The target is an alphaproteobacterial protein containing an L,D-transpeptidase catalytic domain. The site combines a helical surface of hydrophobic and acidic residues with a neighbouring strand and loops bearing aromatic side chains.

Target sequence: MKFLQRAALAAAMLCAAVAPKGAEAEAIVARVSVETQTMHVYLDGQLRYEWPVSTARAGKYTPRGEWQPQWLSRWHRSSLYNNAPMYFAIFYDGDYAIHATDAVSRLGRPASAGCVRLHEDNAALLFAMVQEQGMENMRVVVVD

Starting minibinder, 63 residues: QRRRLSRRQRRRALRIVREVMKDIRERHPDMPSAEFRRRKRALAPQFLSDDFRFFDRGDAAAR

In silico complex, binder last:
């Protein structure tokens, strides 16, 4: 969805906010802003968390769009990057994932090759929530 | 805006926090008990507060 859709979604949220919360209706929405380097996490349509992230550094790219998670890997290690740990990985677009990082001092600014990095505790929490709810009940949204 | 959690939602949140902390302990088996409790406490209030605030950004949390 485009940035204009965010304003329309806010208006639709007012109308849809009284709708019953179903198992498939926005149980988890992880919304990443590349401009602000933050993730907002909505649970059952309500904002519950704002977390610093790191997305792609200069010369790299974090895709914008909306996806459903494709697969999960709790103790993932990257075969492409010298077996580097990507724990609590939520893969949503091919090789792009939300995952934990130990580089906590970098969070809040671009630092990755394209993935969305979170503090380990936050990544573990998001991972546990998607495991409980099912991947079909999570939406990943990346915008500017 | 923020909404109160139901009793069912609170029980679910506490269960999830316990599962998260099991994974964190597995990652850090030598973590001192005081640090483990501090991280658990920091995680749980974010889940359980009826009047959520926006959580601090990374710079504020680093203080």
């Amino acid at each position: 969805m485009k940035f204009l859709q965010r304003a329309a979604l806010a208006a639709a949220m007012l109308c849809a906010a009284v709708a019953p919360k179903g198992a498939e209706a926005e149980a988890i929405v992880a919304r990443v802003s590349v401009e602000t380097q933050t993730m907002h996490v909505y649970l059952d349509g309500q904002l519950r968390y704002e977390w610093p992230v790191s997305t792609a550094r200069a010369g790299k790219y974090t895709p914008r769009g909306e996806w459903q998670p494709q697969w999960l890997s709790r103790w993932h290690r990257s075969s492409l990057y010298n077996n580097a740990p990507m724990y609590f990985a939520i893969f949503y677009d091919g090789d792009y994932a939300i995952h934990a990082t130990d580089a906590v001092s970098r969070l809040g600014r671009p630092a990755s090759a394209g993935c969305v990095r979170l503090h380990e505790d936050n990544a573990a929490l998001l991972f546990a929530m998607v495991q409980e709810q099912g991947m079909e009940n999570m939406r990943v949204v990346v915008v500017d | 805006q923020r909404r109160r959690l139901s009793r069912r939602q609170r029980r679910r949140a506490l269960r999830i926090v316990r599962e998260v902390m099991k994974d964190i302990r597995e990652r850090h088996p030598d973590m001192p008990s005081a640090e483990f409790r501090r991280r658990k406490r920091a995680l749980a209030p974010q889940f359980l507060s009826d009047d959520f605030r926006f959580f601090d950004r990374g710079d504020a949390a680093a203080r």

All structures and binding changes here are computed predictions, not measurements. Each mutant is built on, and compared with, the best design so far, called the reference.

## Mutant 1: D50A

With D50A, the binder likely ranks alongside the reference, which stays in place. Binder loop residue D50 has no stable partner, and alanine only grazes target R48 and Y49. Binder R15 also loses its salt bridge to target E132, at no apparent net cost.

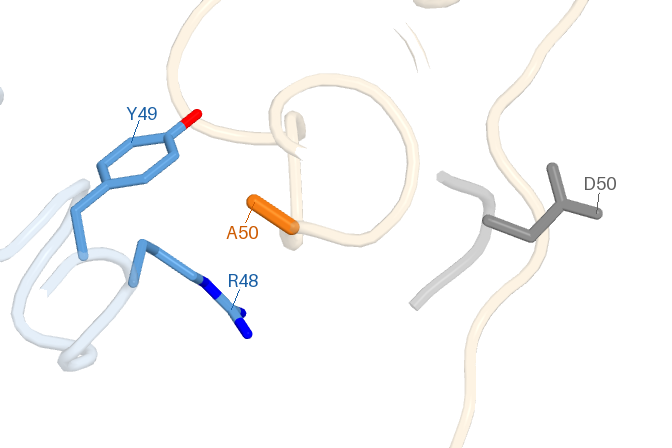
D50A near target R48 and Y49, with the old binder overlaid on the new pose, the old side chain gray, the new one orange and target residues blue. The close-ups each come from a single predicted structure, whose polar contacts are dashed; the text follows the consensus of the predictions, so the two can differ.

## Mutant 2: Q46M/F47L/F55L

Against the reference, Q46M/F47L/F55L is predicted to bind far more poorly. In the binder's loop, M46 keeps target Y49, adds a backbone hydrogen bond to it, and reaches W51 and L125. The smaller binder L47 keeps target L125 but loses M129, while position 55 stays unengaged. The pose shifts, and binder I16 leaves target E132.

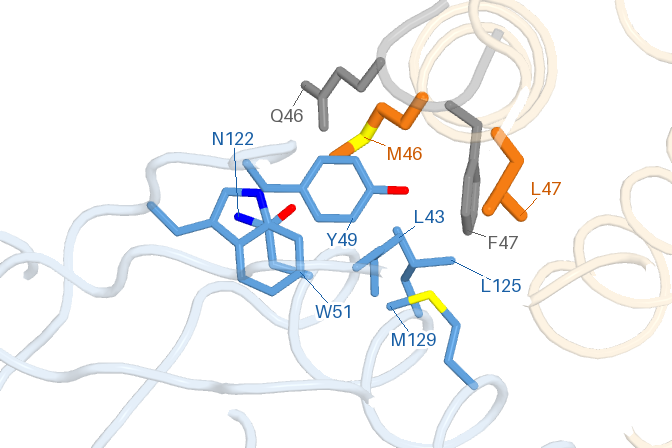
Q46M and F47L among target Y49, W51, L125 and M129.

## Mutant 3: F47L/F55L/G58A

The modelled affinity of F47L/F55L/G58A seems about the same as the reference's, so it is not kept. Binder L47 again loses target M129, but A58 now meets target E132, and binder Q46 gains a backbone hydrogen bond to target Y49. This casts suspicion on Q46M in the previous mutant, although G58A could be compensating here.

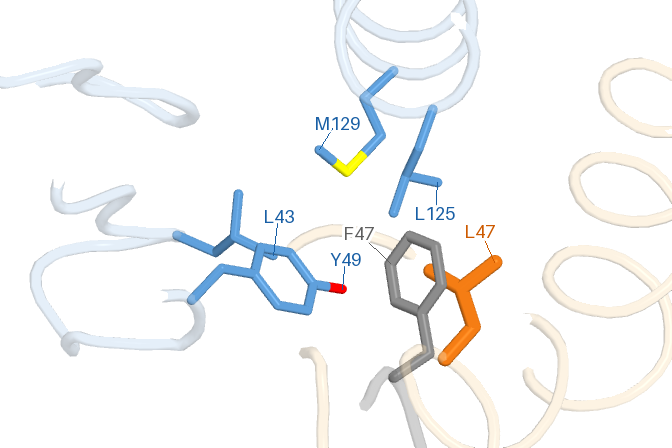
F47L beside target L43, Y49, L125 and M129.

## Mutant 4: R3L/L43F/F54Y

With R3L/L43F/F54Y, the binder is expected to rank below the reference. Its helix 2 residue L43 rests on target L125, whereas F43 meets A128 and E132 in a different pose. Binder Y54 brushes the target around W75, and position 3 stays free. The bulkier F43 may force the rearrangement, but it is not tested alone.

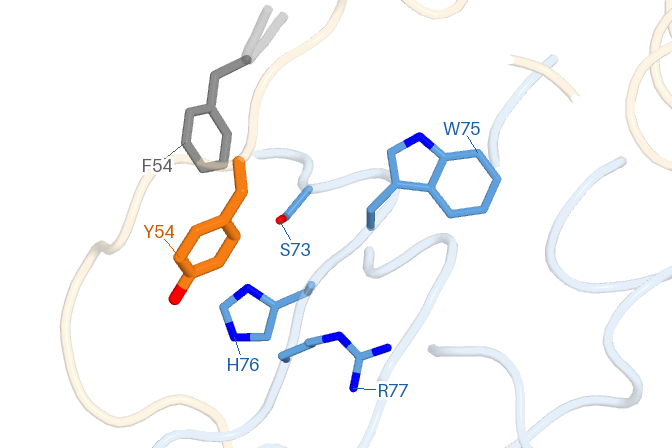
F54Y near target S73, W75, H76 and R77, with the old binder overlaid on the new pose.

## Mutant 5: I16K/F54M/R57A

I16K/F54M/R57A is predicted to make a far poorer binder, with no reliable placement on the target. Of these binder residues, only I16 in helix 1 has steady contacts in the reference, against target M129 and E132. Putting a charge against methionine is a plausible cause, though the two loop substitutions may contribute.

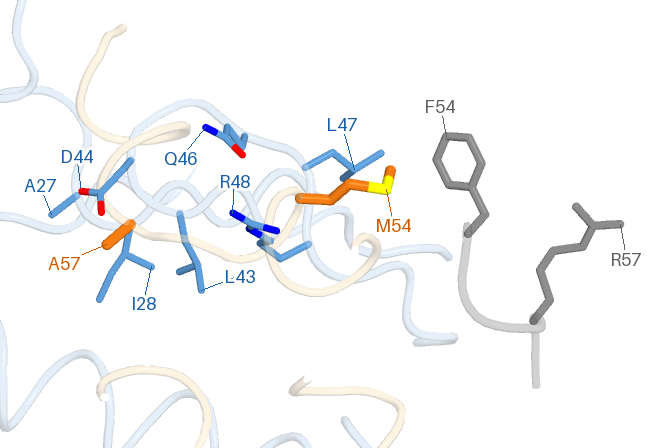
F54M and R57A overlaid on the earlier pose, near target A27, D44, L47 and R48.

## Mutant 6: D23P

The D23P variant's computed affinity is far lower than the reference's, and its pose is uncertain. Binder D23, in helix 1, forms a salt bridge with target R74 and lies against W75 and F88. Proline removes that charge and probably distorts the helix too.

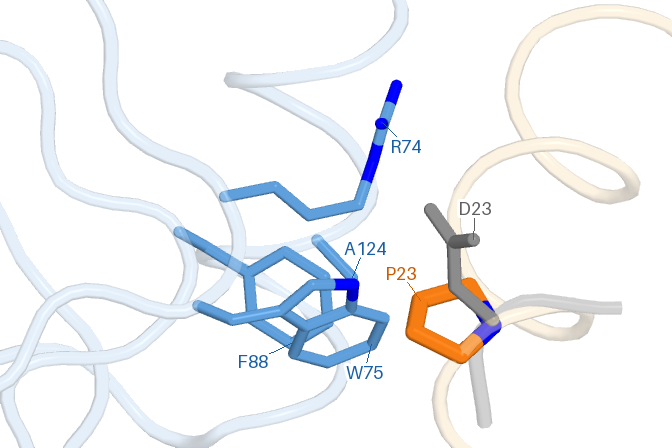
D23P overlaid on the earlier pose, beside target R74, W75 and F88.

## Mutant 7: V20I

With V20I, the binder likely ranks far below the reference. Its helix 1 residue V20 sits against target A124 and L125, and the isoleucine variant cannot be placed reliably. One extra carbon having this effect suggests a tight fit.

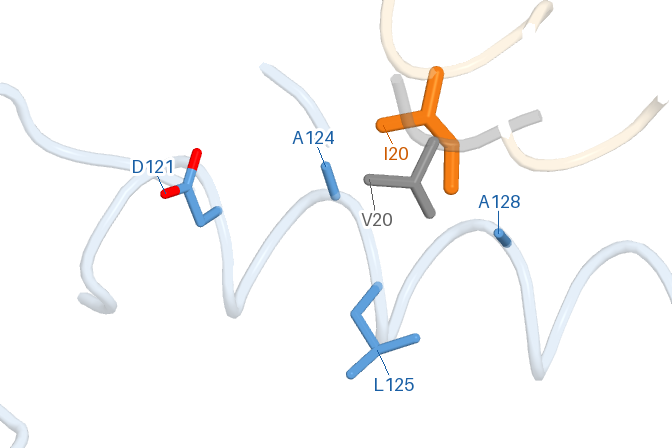
V20I among target D121, A124, L125 and A128.

## Mutant 8: D23E

Against the reference, D23E is predicted to leave a far poorer binder. The charge suited to target R74 remains, yet no dependable pose emerges. In this sequence, the longer side chain may be hard to fit beside target W75 and F88.

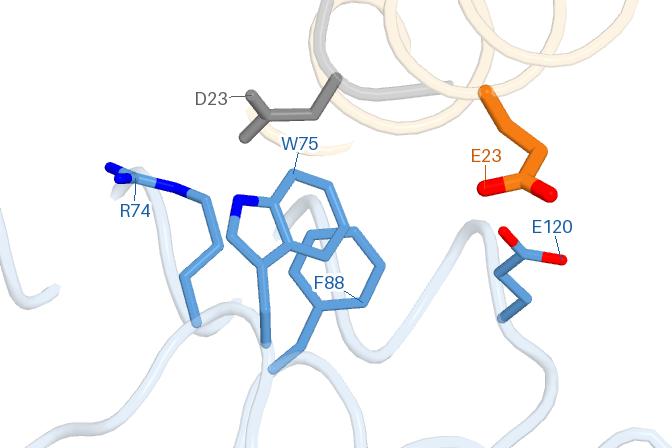
D23E overlaid on the earlier pose, near target R74, W75, F88 and E120.

## Mutant 9: R3E/D51G/R53E

The predicted affinity of R3E/D51G/R53E is higher, and it becomes the reference. None of these binder loop positions has a steady contact beforehand, and afterwards E53 merely skims target D44. Elsewhere, binder Q46 gains a backbone hydrogen bond to target Y49, and F54 settles against target A27.

The direct contacts do not explain the gain. Glycine's flexibility or the reduced positive charge might help the loop settle, but no single substitution can take the credit.

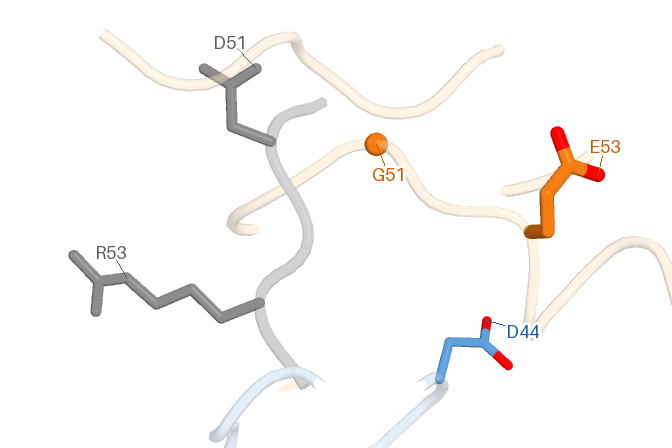
R53E and D51G with target D44, the old binder overlaid on the new pose.

## Mutant 10: D23E on the new reference

With D23E, the binder now likely ranks alongside the reference, so D23 stays. Binder E23 keeps target R74 and F88 but loses W75. As the pose shifts, binder E26 also leaves W75, R27 loses its bridge to target D102, and the backbone hydrogen bond to target Y49 passes from binder Q46 to L43. Binder Q9 and I16 pick up target D44 and M129, respectively. Tolerance for glutamate evidently depends on the rest of the binder.

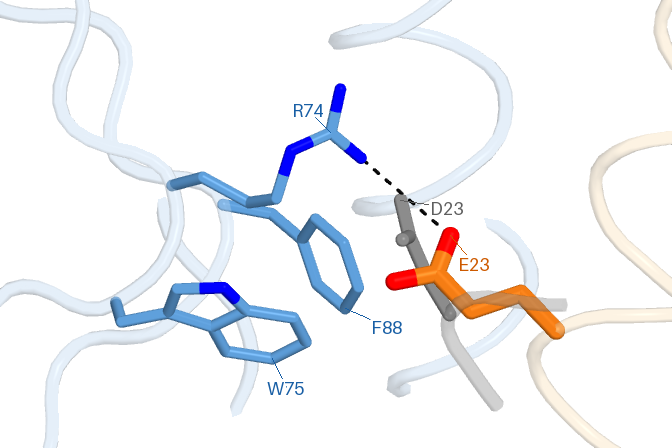
D23E beside target R74, W75 and F88.

## Mutant 11: Q46I

Q46I is predicted to leave the binder much weaker, with no trustworthy pose. Binder Q46 lies against target Y49 and makes a backbone hydrogen bond to it. A branched, nonpolar side chain may suit this approach to the strand poorly.

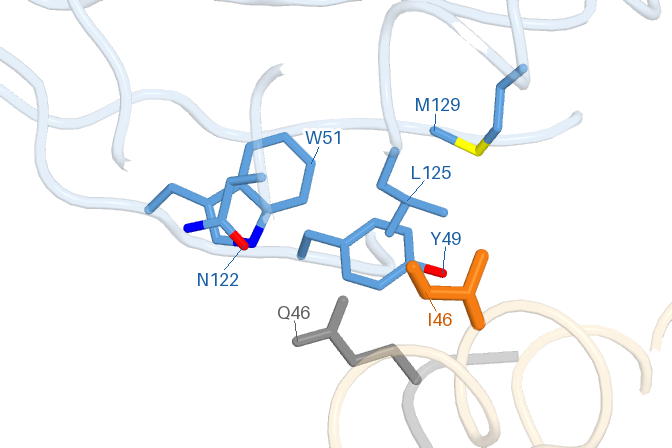
Q46I overlaid on the earlier pose, near target Y49, W51 and L125.

## Mutant 12: E53V

The E53V variant's modelled affinity is lower than the reference's. Valine loses the faint contact with target D44 and the pose shifts, separating binder Q46 from target Y49 and F47 from target M129. Position 53 may therefore act indirectly, through the loop's conformation.

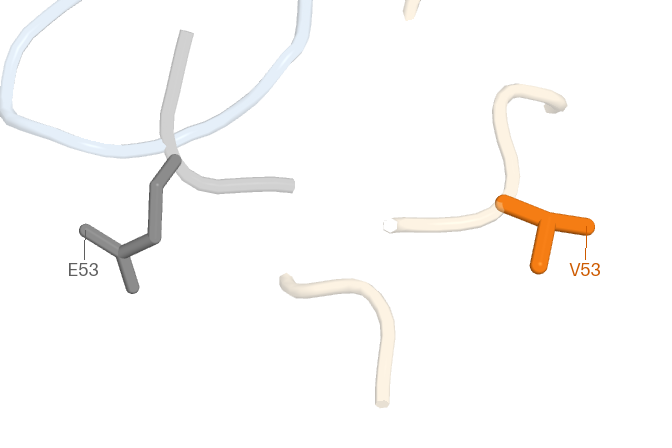
E53V, with the old binder overlaid on the new pose and no target residue close enough to draw.

## Mutant 13: Q46M

With Q46M alone, the binder is expected to rank far below the reference. Glutamine's contacts with target Y49 give way to an uncertain pose. Unbranched methionine fares as badly as isoleucine, so glutamine's polarity probably matters, which also fits mutant 2.

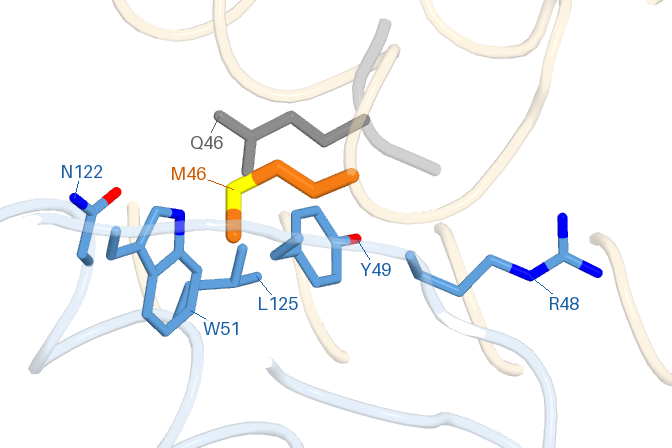
Q46M overlaid on the earlier pose, beside target R48, Y49 and W51.

## Mutant 14: I24R

I24R is predicted to make a far poorer binder. Its helix 1 residue I24 leans on target E120, so arginine might look complementary, but the variant finds no convincing placement. Compact packing seems to matter more here than charge pairing.

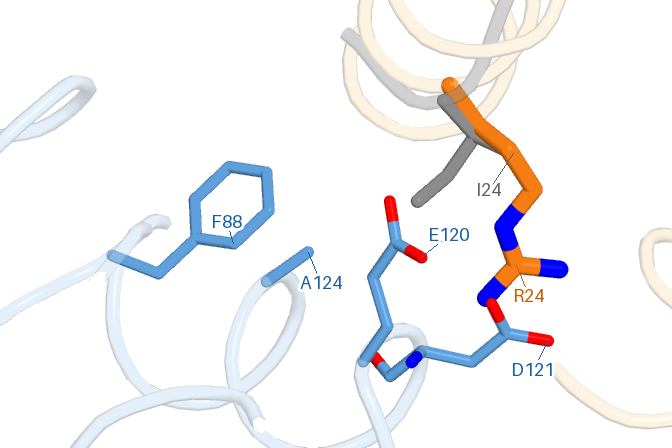
I24R overlaid on the earlier pose, among target F88, E120, D121 and A124.

## Mutant 15: R2E/I24M/R27H

The computed affinity of R2E/I24M/R27H is far lower, and its pose is unresolved. Binder R27, in helix 1, lies against target W75 and Y87 while bridging to D102 and E120. A shorter, mostly neutral histidine is unlikely to do both jobs, though I24M or the change at the unengaged R2 may share the blame.

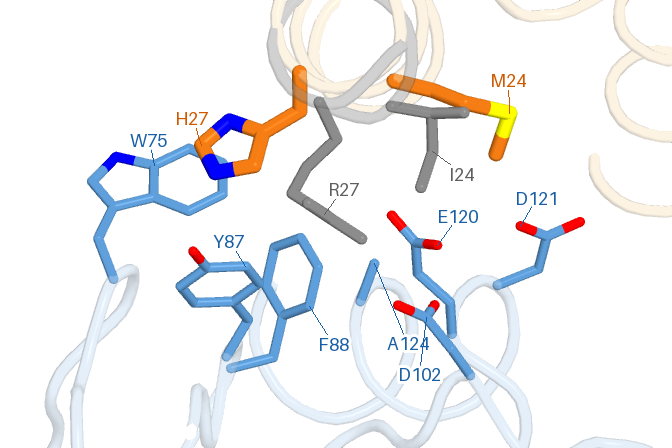
R27H and I24M overlaid on the earlier pose, near target W75, Y87, D102 and E120.

## Mutant 16: R12A

With R12A, the binder likely ranks level with the reference, and R12 is retained. Alanine trades this helix 1 residue's packing and salt bridge with target E132 for a glancing contact. That bridge appears dispensable, perhaps because water competes for it.

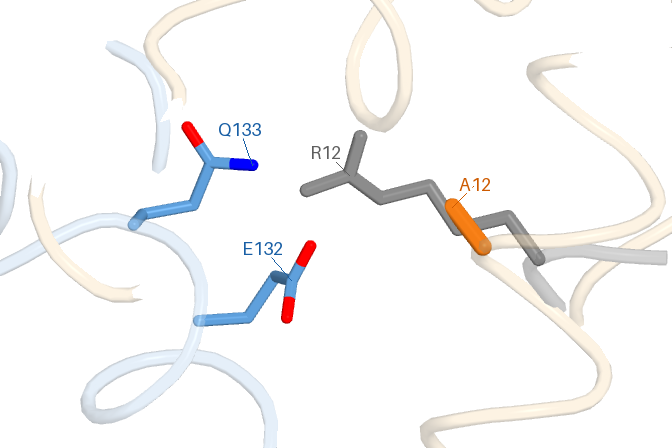
R12A beside target E132 and Q133.

## Mutant 17: H28R

Against the reference, H28R is predicted to bind far more weakly, without a reliable pose. Binder H28, just past helix 1, touches and hydrogen-bonds to target E120. As at position 24, arginine may be too long despite its favorable charge.

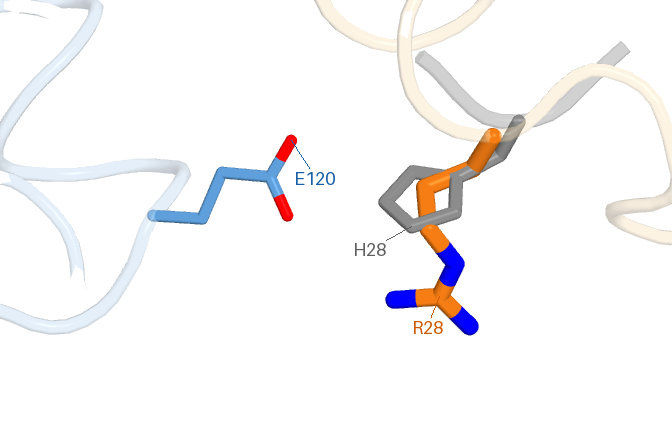
H28R overlaid on the earlier pose, next to target E120.

## Mutant 18: E19K

The E19K variant's predicted affinity is higher, making it the reference. Binder E19, in helix 1, has no steady partner, whereas lysine forms a salt bridge with target E132, plausibly turning repulsion into attraction. The pose shifts: binder R12 moves its bridge from target E132 to E26, and I16 gains target A128. Binder Q46 loses its backbone hydrogen bond to target Y49, and F47 leaves target L125.

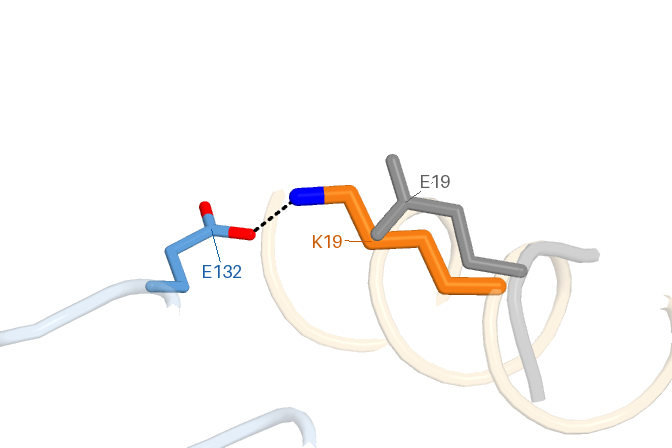
E19K beside target E132.

## The final design

The best design carries R3E/E19K/D51G/R53E and is predicted to bind far better than the start, with a confidently modelled interface.

Final sequence: QRERLSRRQRRRALRIVRKVMKDIRERHPDMPSAEFRRRKRALAPQFLSDGFEFFDRGDAAAR

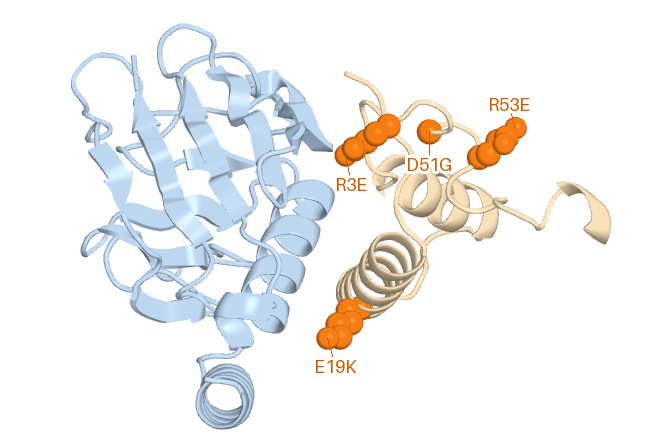
The final complex, with the target pale blue, the binder pale orange and side chains that differ from the start as orange spheres.

## What this target wants

The predictions favor a binder helix with a closely fitted hydrophobic face: I16 against target A128, M129 and E132, V20 against A124 and L125, and I24 against E120 and D121. Binder L43 adds packing on target D121 and L125 from helix 2.

Around that face, they favor matched polar groups. Binder D23 pairs with target R74, while R27 spans target W75, Y87, D102 and E120. Binder H28 hydrogen-bonds to target E120, and R39 bridges to E120 and D121. Target E132 takes positive partners in binder R15 and K19, and E19K is the one gain traced to a single substitution.

Along the target strand from L47 to E50, the models favor glutamine at binder position 46, which ends up hydrogen-bonded to the backbone of target R48 and E50. Binder F47 packs alongside, though leucine is tolerated in one combination. Keep binder E3, G51 and E53 together, since their benefit appears as a set.

The predictions argue against larger side chains at binder position 20, proline at 23, arginine at 24 or 28, hydrophobic replacements at 46 and valine at 53. Added positive charge seems to help where there is room for it, but not where it displaces a closely fitted residue.